The target is a cytidine deaminase from Actinomycetes: MNFPDADADLLATATRLLAEAHTPGRHEVAAAMRGADGRIHTGVHVEGSARRTSICAEGIALGSAITAGARDITTIVAVHYKPADRLRVIAPCGVCRDLMFDYCPDAHVYVYEPPAGELPDGTMPGGGWEPGTALRLPVSDLMPYKTRRRW

The starting design is a 76-residue minibinder: QNLKSKKFLEFIKELMKRLKKYLKEGKSYNEMKKGAKKLLREFYGKNPSSRFPLKAAFLLVNYYYGGGRKYREANQ

Folding the sequences together gives this model.
């Protein structure tokens, strides 16, 4: 089964935004979300001086989508780049999982599944490279016991 | 700036086109990486000032190759 072309476009959009905005320690994550109308909405993580003041890329993307009048987010991806490490898809943080569950629990989100044998630092025994894979899951799977908000 | 973003956008668009072709042709992971490096060199030359385009290219190779081999949806 091939990576869907529309989702590859979403990944490329997040990656392009991150290439433009990347600043170590401040802007290391970009997110892209697609609404049911096909429009793409984006955001970049904003690091604040206190942890609680930081704004996740997914939160900004969702806020941008809602501000633009979007309904029914269908697909979500975020990418993280550390220059000494790697560029990869990442799962949303707990704050963003909670927010996305409230607004788009049936949307699909991509998470990275490392290859078998990958060490905690992201390397393989023997120094080789193995491809990871993408898991495409409903947002609700990331918070299985949360109840849907009625507002 | 904007000039770098336009060049990067065109690089990524062409790369995605070639990666889809490589998958249809049954290219190996290493062949796909070699093709991505070749395209990177065409756009950025032998000594690019940033490693980001290379890492972005390998991100896309990894997700085209890996995603083509595995895909999971939640059951209904």
């Amino acid at each position: 089964m091939n990576f869907p072309d529309a989702d590859a476009d979403l990944l490329a959009t997040a990656t392009r935004l991150l290439a433009e905005a990347h600043t170590p320690g401040r802007h290391e994550v970009a997110a892209a979300m697609r609404g049911a109308d096909g429009r793409i909405h984006t955001g970049v993580h904003v690091e604040g001086s206190a942890r609680r003041t930081s704004i996740c890329a997914e939160g900004i993307a969702l806020g941008s989508a809602i501000t633009a009048g979007a309904r029914d987010i269908t697909t979500i991806v975020a990418v993280h780049y550390k220059p000494a490490d790697r560029l990869r898809v990442i799962a949303p943080c707990g704050v963003c999982r909670d927010l996305m569950f409230d607004y788009c629990p049936d949307a699909h989100v991509y998470v990275y599944e490392p290859p078998a044998g990958e060490l905690p630092d992201g390397t393989m025994p023997g120094g080789g490279w193995e491809p990871g894979t993408a898991l495409r899951l409903p947002v609700s799977d990331l918070m299985p016991y949360k109840t849907r908000r009625r507002w | 700036q904007n000039l770098k973003s336009k060049k990067f956008l065109e690089f990524i668009k062409e790369l995605m086109k070639r990666l889809k072709k490589y998958l249809k042709e049954g290219k190996s992971y290493n062949e796909m990486k070699k093709g991505a490096k070749k395209l990177l060199r065409e756009f950025y030359g032998k000594n690019p000032s940033s490693r980001f385009p290379l890492k972005a290219a390998f991100l896309l190779v990894n997700y085209y190759y890996g995603g083509g081999r595995k895909y999971r949806e939640a059951n209904q």

The site spans a target helix carrying A8, L11 and A19, strands carrying Y81 and L87, and nearby loops. The binder covers it mainly with its first and third helices. All structures here are computed, and each outcome is a forecast of how binding changes rather than a measurement. Each round mutates the current lead, the best binder so far.

## Round 1: A74V

What does a larger side chain do near the end of helix 3? A74V leaves predicted binding about the same. Alanine rests on target P138, while valine finds no steady partner, suggesting that this contact matters little. The starting design remains the current lead.

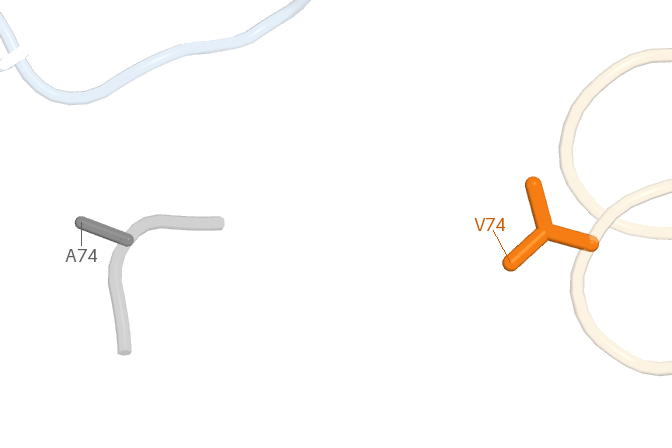
A74V, with the old side chain gray and the new one orange; target residues, blue in close-ups, are too distant to appear here. The close-ups each come from a single predicted structure, whose polar contacts are dashed; the text goes by what most predictions agree on, which may be fewer bonds.

## Round 2: L59F and L60A

Can one leucine grow while its neighbor shrinks? L59F with L60A is predicted to impair binding. Both helix 3 leucines touch target L11, and L59 also meets target L87 and R88. The variant cannot be placed reliably, so a spoiled hydrophobic fit is only an inference.

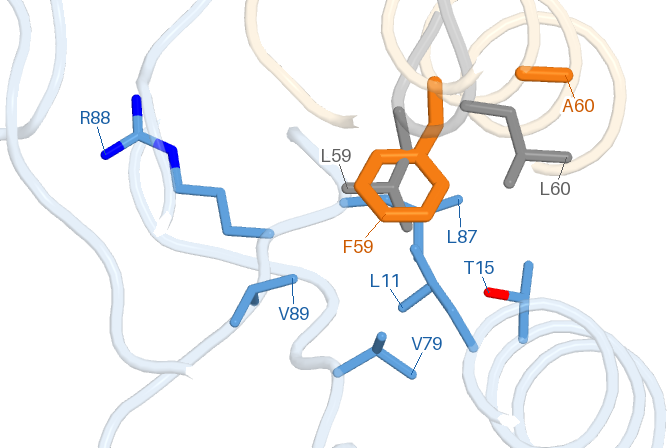
L59F and L60A beside target L11, L87 and R88.

## Round 3: K20E and G67K

What about changing charges at the rim? K20E with G67K underperforms in silico. Originally, K20 in helix 1 grazes target D5, and G67 in helix 3 grazes target F3. Glutamate might repel that aspartate, but the new pose is uncertain and neither mutation is tested alone.

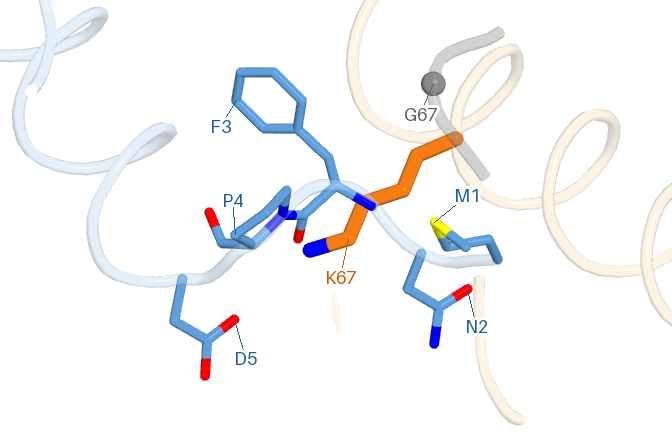
G67K overlaid on the earlier pose, near target F3 and D5.

## Round 4: K55T and L59R

How do threonine and arginine fare midway along helix 3? With K55T and L59R, the design is less likely to bind, by the model. K55 lies against target Y81 and L87 and hydrogen-bonds to the target's P83 backbone. No dependable pose emerges, though burying a charge in place of L59 is plausibly costly.

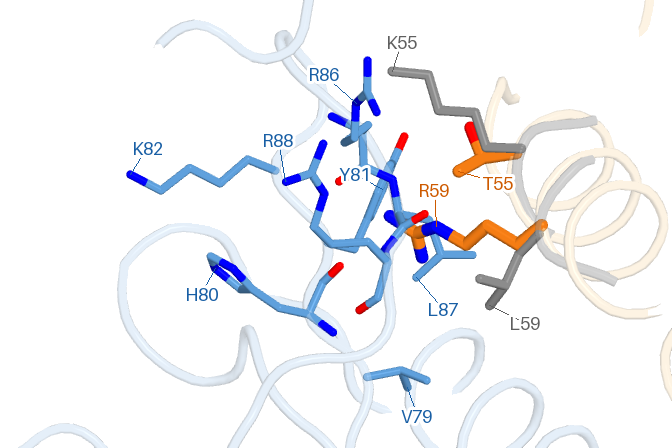
K55T and L59R overlaid on the earlier pose, near target Y81, L87 and R88.

## Round 5: Y63R and K70R

Do arginines suit positions farther along this helix? Y63R with K70R is predicted to destabilize the complex. Y63 sits against target L11, V89 and A134, while K70 forms a salt bridge with target E113. The new contacts are unresolved, but arginine seems a poor match for the tyrosine's nonpolar surroundings.

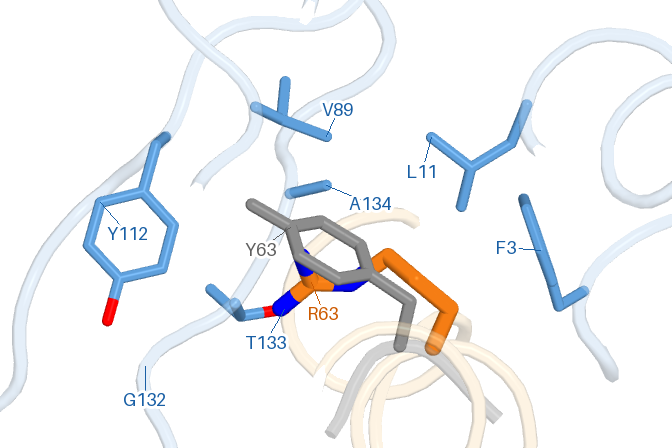
Y63R among target L11, V89 and A134.

## Round 6: K20V and F52L

What happens with two branched, nonpolar replacements? K20V with F52L is predicted to be harmful. K20 hardly reaches the target, whereas F52 in helix 3 nestles among target L18, A19, Y81 and L87. Leucine may fill that space less well, although the model settles on no clear arrangement.

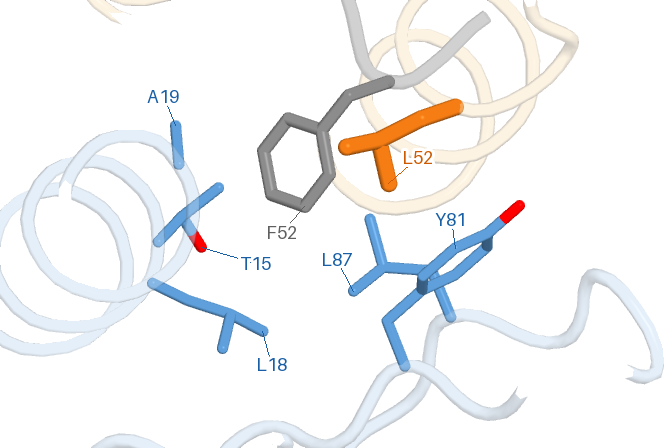
F52L among target L18, A19, Y81 and L87.

## Round 7: R69L and A74I

Does a greasier end to helix 3 matter? R69L with A74I performs about as well as the current lead in silico. R69 has no steady partner, and leucine only brushes target T133. Position 74 trades target P138 for L137. Neither mutation is kept.

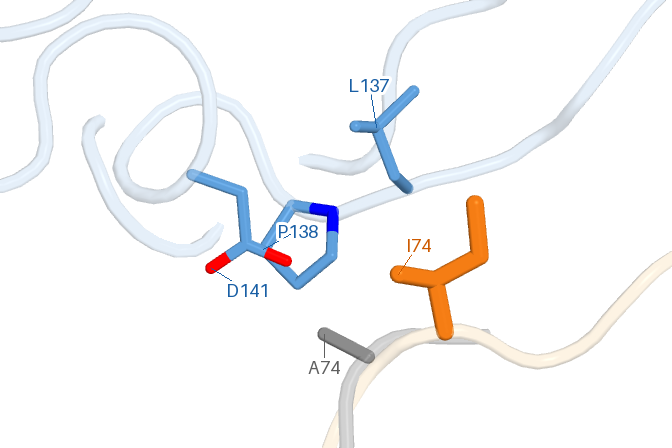
A74I near target L137, P138 and D141.

## Round 8: F52L and E73Q

How does leucine at 52 behave in different company? F52L with E73Q underperforms in silico. Besides removing the aromatic ring, the pair neutralizes the binder's half of a salt bridge with target R136. There is no trustworthy pose, but F52L is the common thread with round 6.

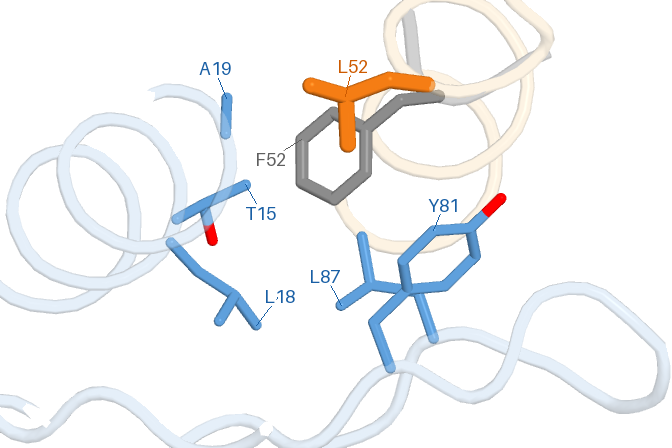
F52L overlaid on the earlier pose, near target L18, Y81 and L87.

## Round 9: L59W and E73S

Is there room for tryptophan at 59? L59W with E73S is predicted to impair binding. The large ring may crowd target L11 and L87, and serine cannot form a salt bridge with target R136. With the binder's placement unclear, either could be responsible.

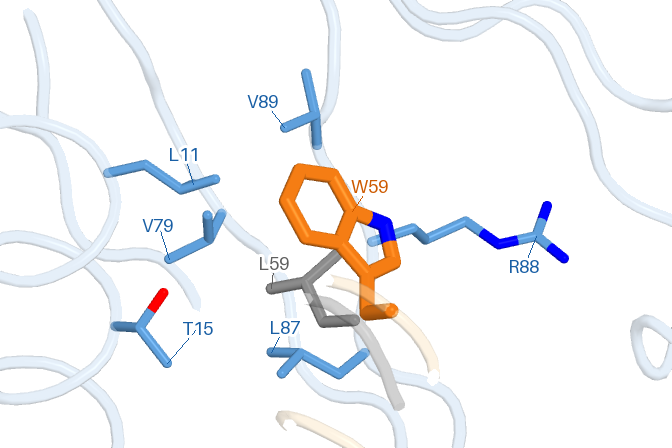
L59W beside target L11, L87 and V89.

## Round 10: F52A and E73K

What if 52 shrinks and 73 reverses charge? By the model, F52A with E73K makes binding less likely. Alanine would leave the patch around target L18 and Y81 underfilled, and lysine could repel target R136. Both explanations lack a reliable structure.

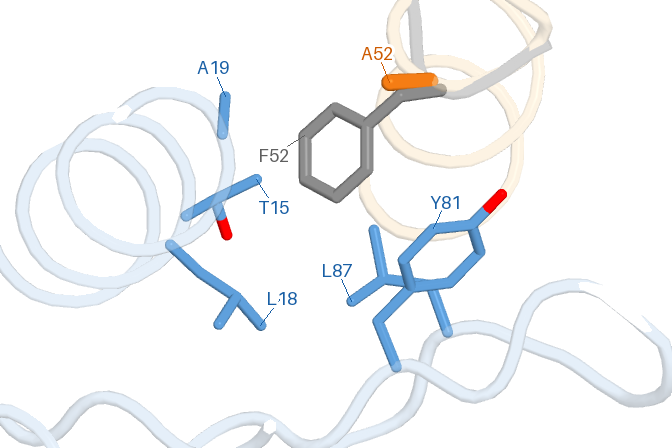
F52A overlaid on the earlier pose, near target L18, A19 and Y81.

## Round 11: M16L and Y71D

Can leucine and aspartate stand in at 16 and 71? M16L with Y71D is predicted to be harmless, without advantage. In helix 1, position 16 keeps target A8 but lets go of D9 and A12. Position 71 keeps target M1 but loses R136. Binder E73 also loses its salt bridge, hinting that the mutations at 52 and 59 matter more in rounds 8 to 10.

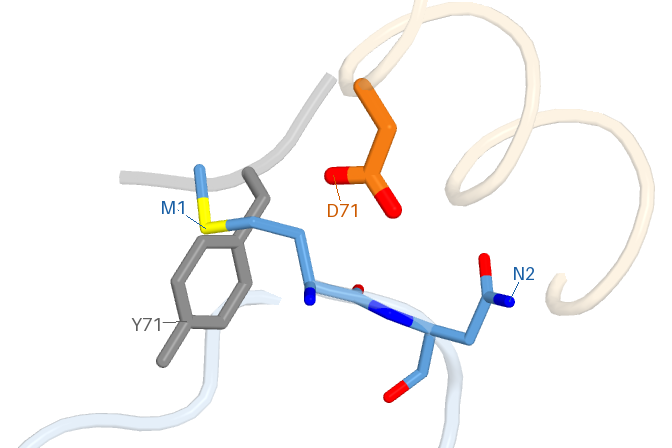
Y71D near target M1 and N2, with the old binder overlaid on the new pose.

## Round 12: Y29F and F52Y

What if one ring loses a hydroxyl and another gains one? Predicted binding is about unchanged with Y29F and F52Y. Position 29 in helix 2 leaves target P131, and the pose shifts, with Y52 meeting target E20 instead of the hydrophobic patch. New helix 1 contacts may compensate. The starting design is still the current lead.

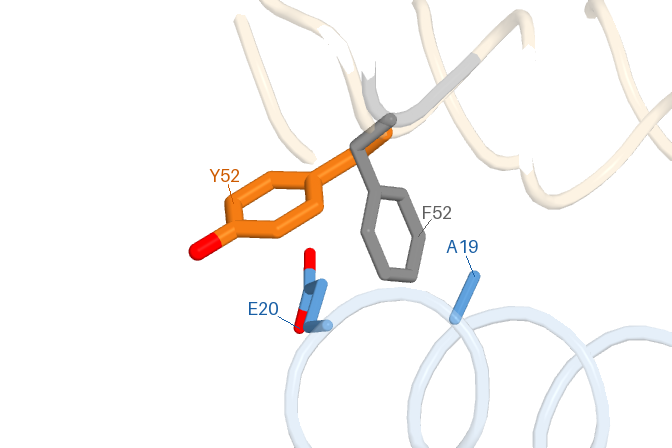
F52Y near target A19 and E20, with the old binder overlaid on the new pose.

## Round 13: F58E

What does swapping a helix 3 ring for an acid do? F58E is predicted to improve binding and is carried forward. Phenylalanine has no steady partner, but glutamate lies against target G128 and W129. Binder K33 and K37 also reach that tryptophan, and binder Y29 hydrogen-bonds to the target's E130 backbone. The mutation may let this loop settle against the binder.

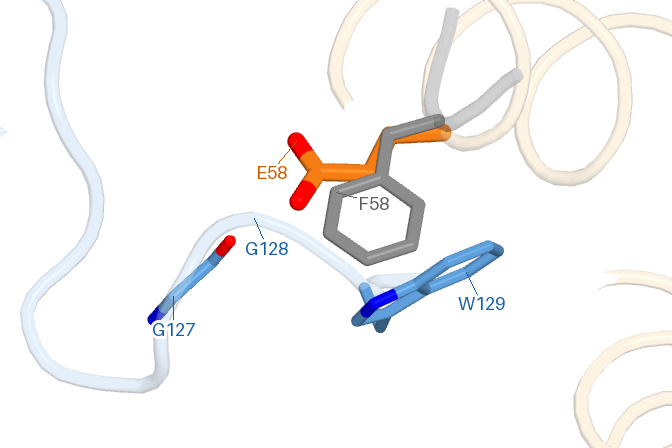
F58E beside target G127, G128 and W129.

## Round 14: Y64E

How does glutamate fare at 64? Y64E is predicted to destabilize the complex. Tyrosine touches target F3 and A8, while glutamate touches target F3 and L11. Despite new backbone hydrogen bonds elsewhere, binder L59, L60 and Y63 each lose a contact, suggesting that the charge disturbs the nonpolar center.

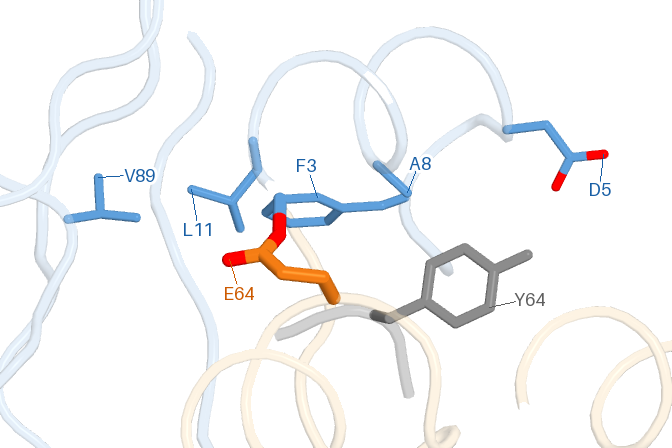
Y64E near target F3, A8 and L11.

## Round 15: L9K and G67K

What do added lysines on helices 1 and 3 bring? L9K with G67K outperforms the current lead in silico and replaces it. Position 9 touches target R16 as before. Where glycine merely skims target M1, K67 rests on target F3, hydrogen-bonds to its backbone and forms a salt bridge with target D5. That could explain the gain, and casts suspicion on K20E in round 3, though neither lysine is tested alone.

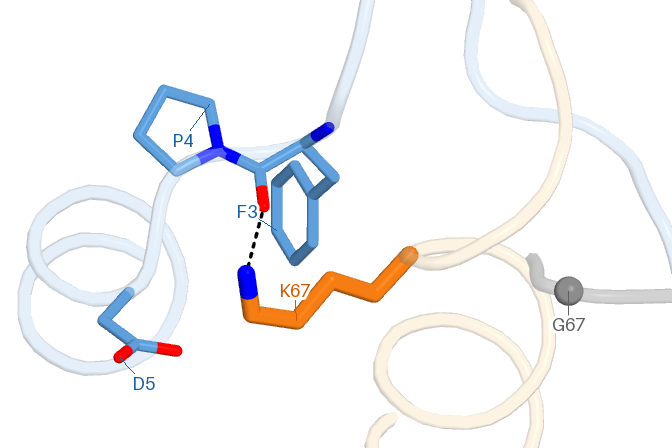
G67K near target F3, P4 and D5, with the old binder overlaid on the new pose.

## Round 16: M16I and Y29F

How much do two conservative swaps matter? M16I with Y29F is predicted to impair binding severely. Methionine lies along target A8, D9 and A12, whereas isoleucine only skims the last two. F29 retains target W129 and P131 but loses target E130, including the backbone hydrogen bond. Either loss may contribute.

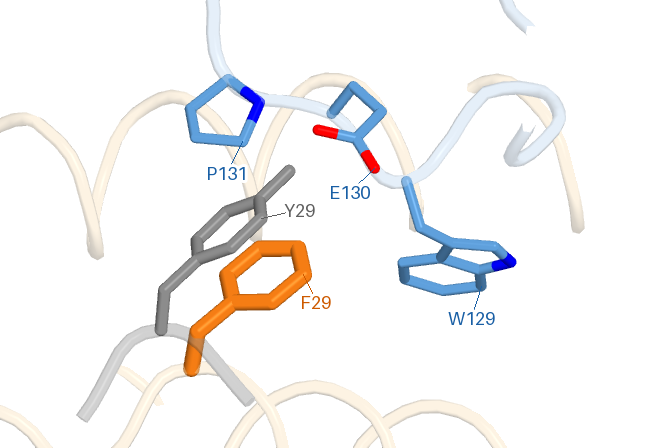
Y29F beside target W129, E130 and P131.

## Round 17: K55A and G66E

What comes of trimming 55 and extending 66? K55A with G66E is predicted to stabilize the complex greatly, and both are kept. Lysine touches target D85 and L87, while alanine fits against target Y81, R86 and L87. E66 reaches target F3, T133 and A134, where glycine has no steady contact. Binder E58 gains a salt bridge with target R86. A closer fit at either site may explain the result. Binder Y29 loses its hydrogen bond here too, so that bond seems dispensable.

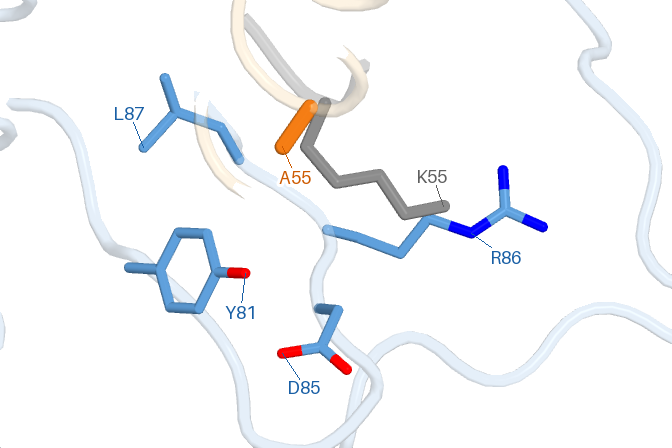
K55A among target Y81, D85, R86 and L87.

## Round 18: A55L

Does leucine suit the alanine's spot? A55L is predicted to be harmful. Leucine keeps target Y81 and L87 but exchanges R86 for D85, and binder E58 no longer packs against target R86. The extra bulk probably prevents a close approach to this strand.

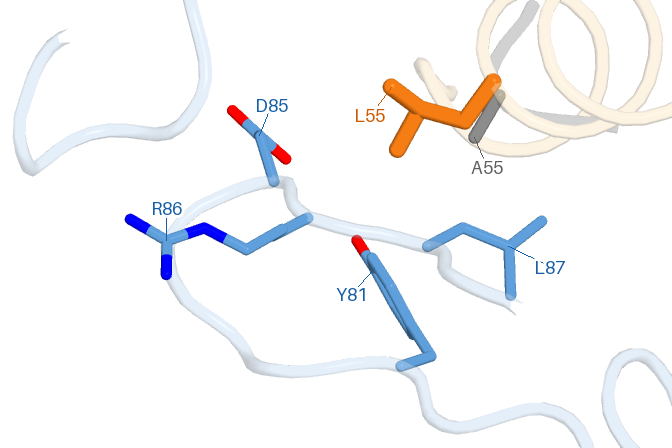
A55L among target Y81, D85, R86 and L87.

## What this target wants

The best design carries L9K, K55A, F58E, G66E and G67K, and by the model it is far more likely to bind than the start: QNLKSKKFKEFIKELMKRLKKYLKEGKSYNEMKKGAKKLLREFYGKNPSSRFPLAAAELLVNYYYEKGRKYREANQ

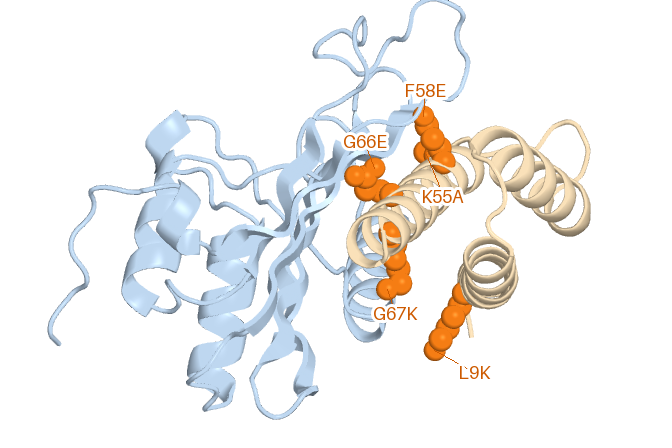
The final complex, with the target pale blue, the binder pale orange and side chains that differ from the start as orange spheres.

The predictions favor a hydrophobic center on helix 3: aromatic rings at binder positions 52, 63 and 64 and leucines at 59 and 60, covering the target around A8, L11, Y81 and L87. Small alanine is preferred at 55. Binder F8 and M16 line the target helix, while binder Y29, K33 and K37 gather around target W129.

Around this center, the favored designs carry charged side chains with partners in reach: E58 near target R86 and R88, K67 near target D5, and E66 against target F3 and T133. The evidence for the last two comes from paired mutations. Binder positions 69, 71 and 74 appear tolerant.

The predictions argue against glutamate at 64 and leucine at 55. Less directly, they disfavor bulk or charge at 59, arginine at 63, losing the ring at 52, and combining M16I with Y29F.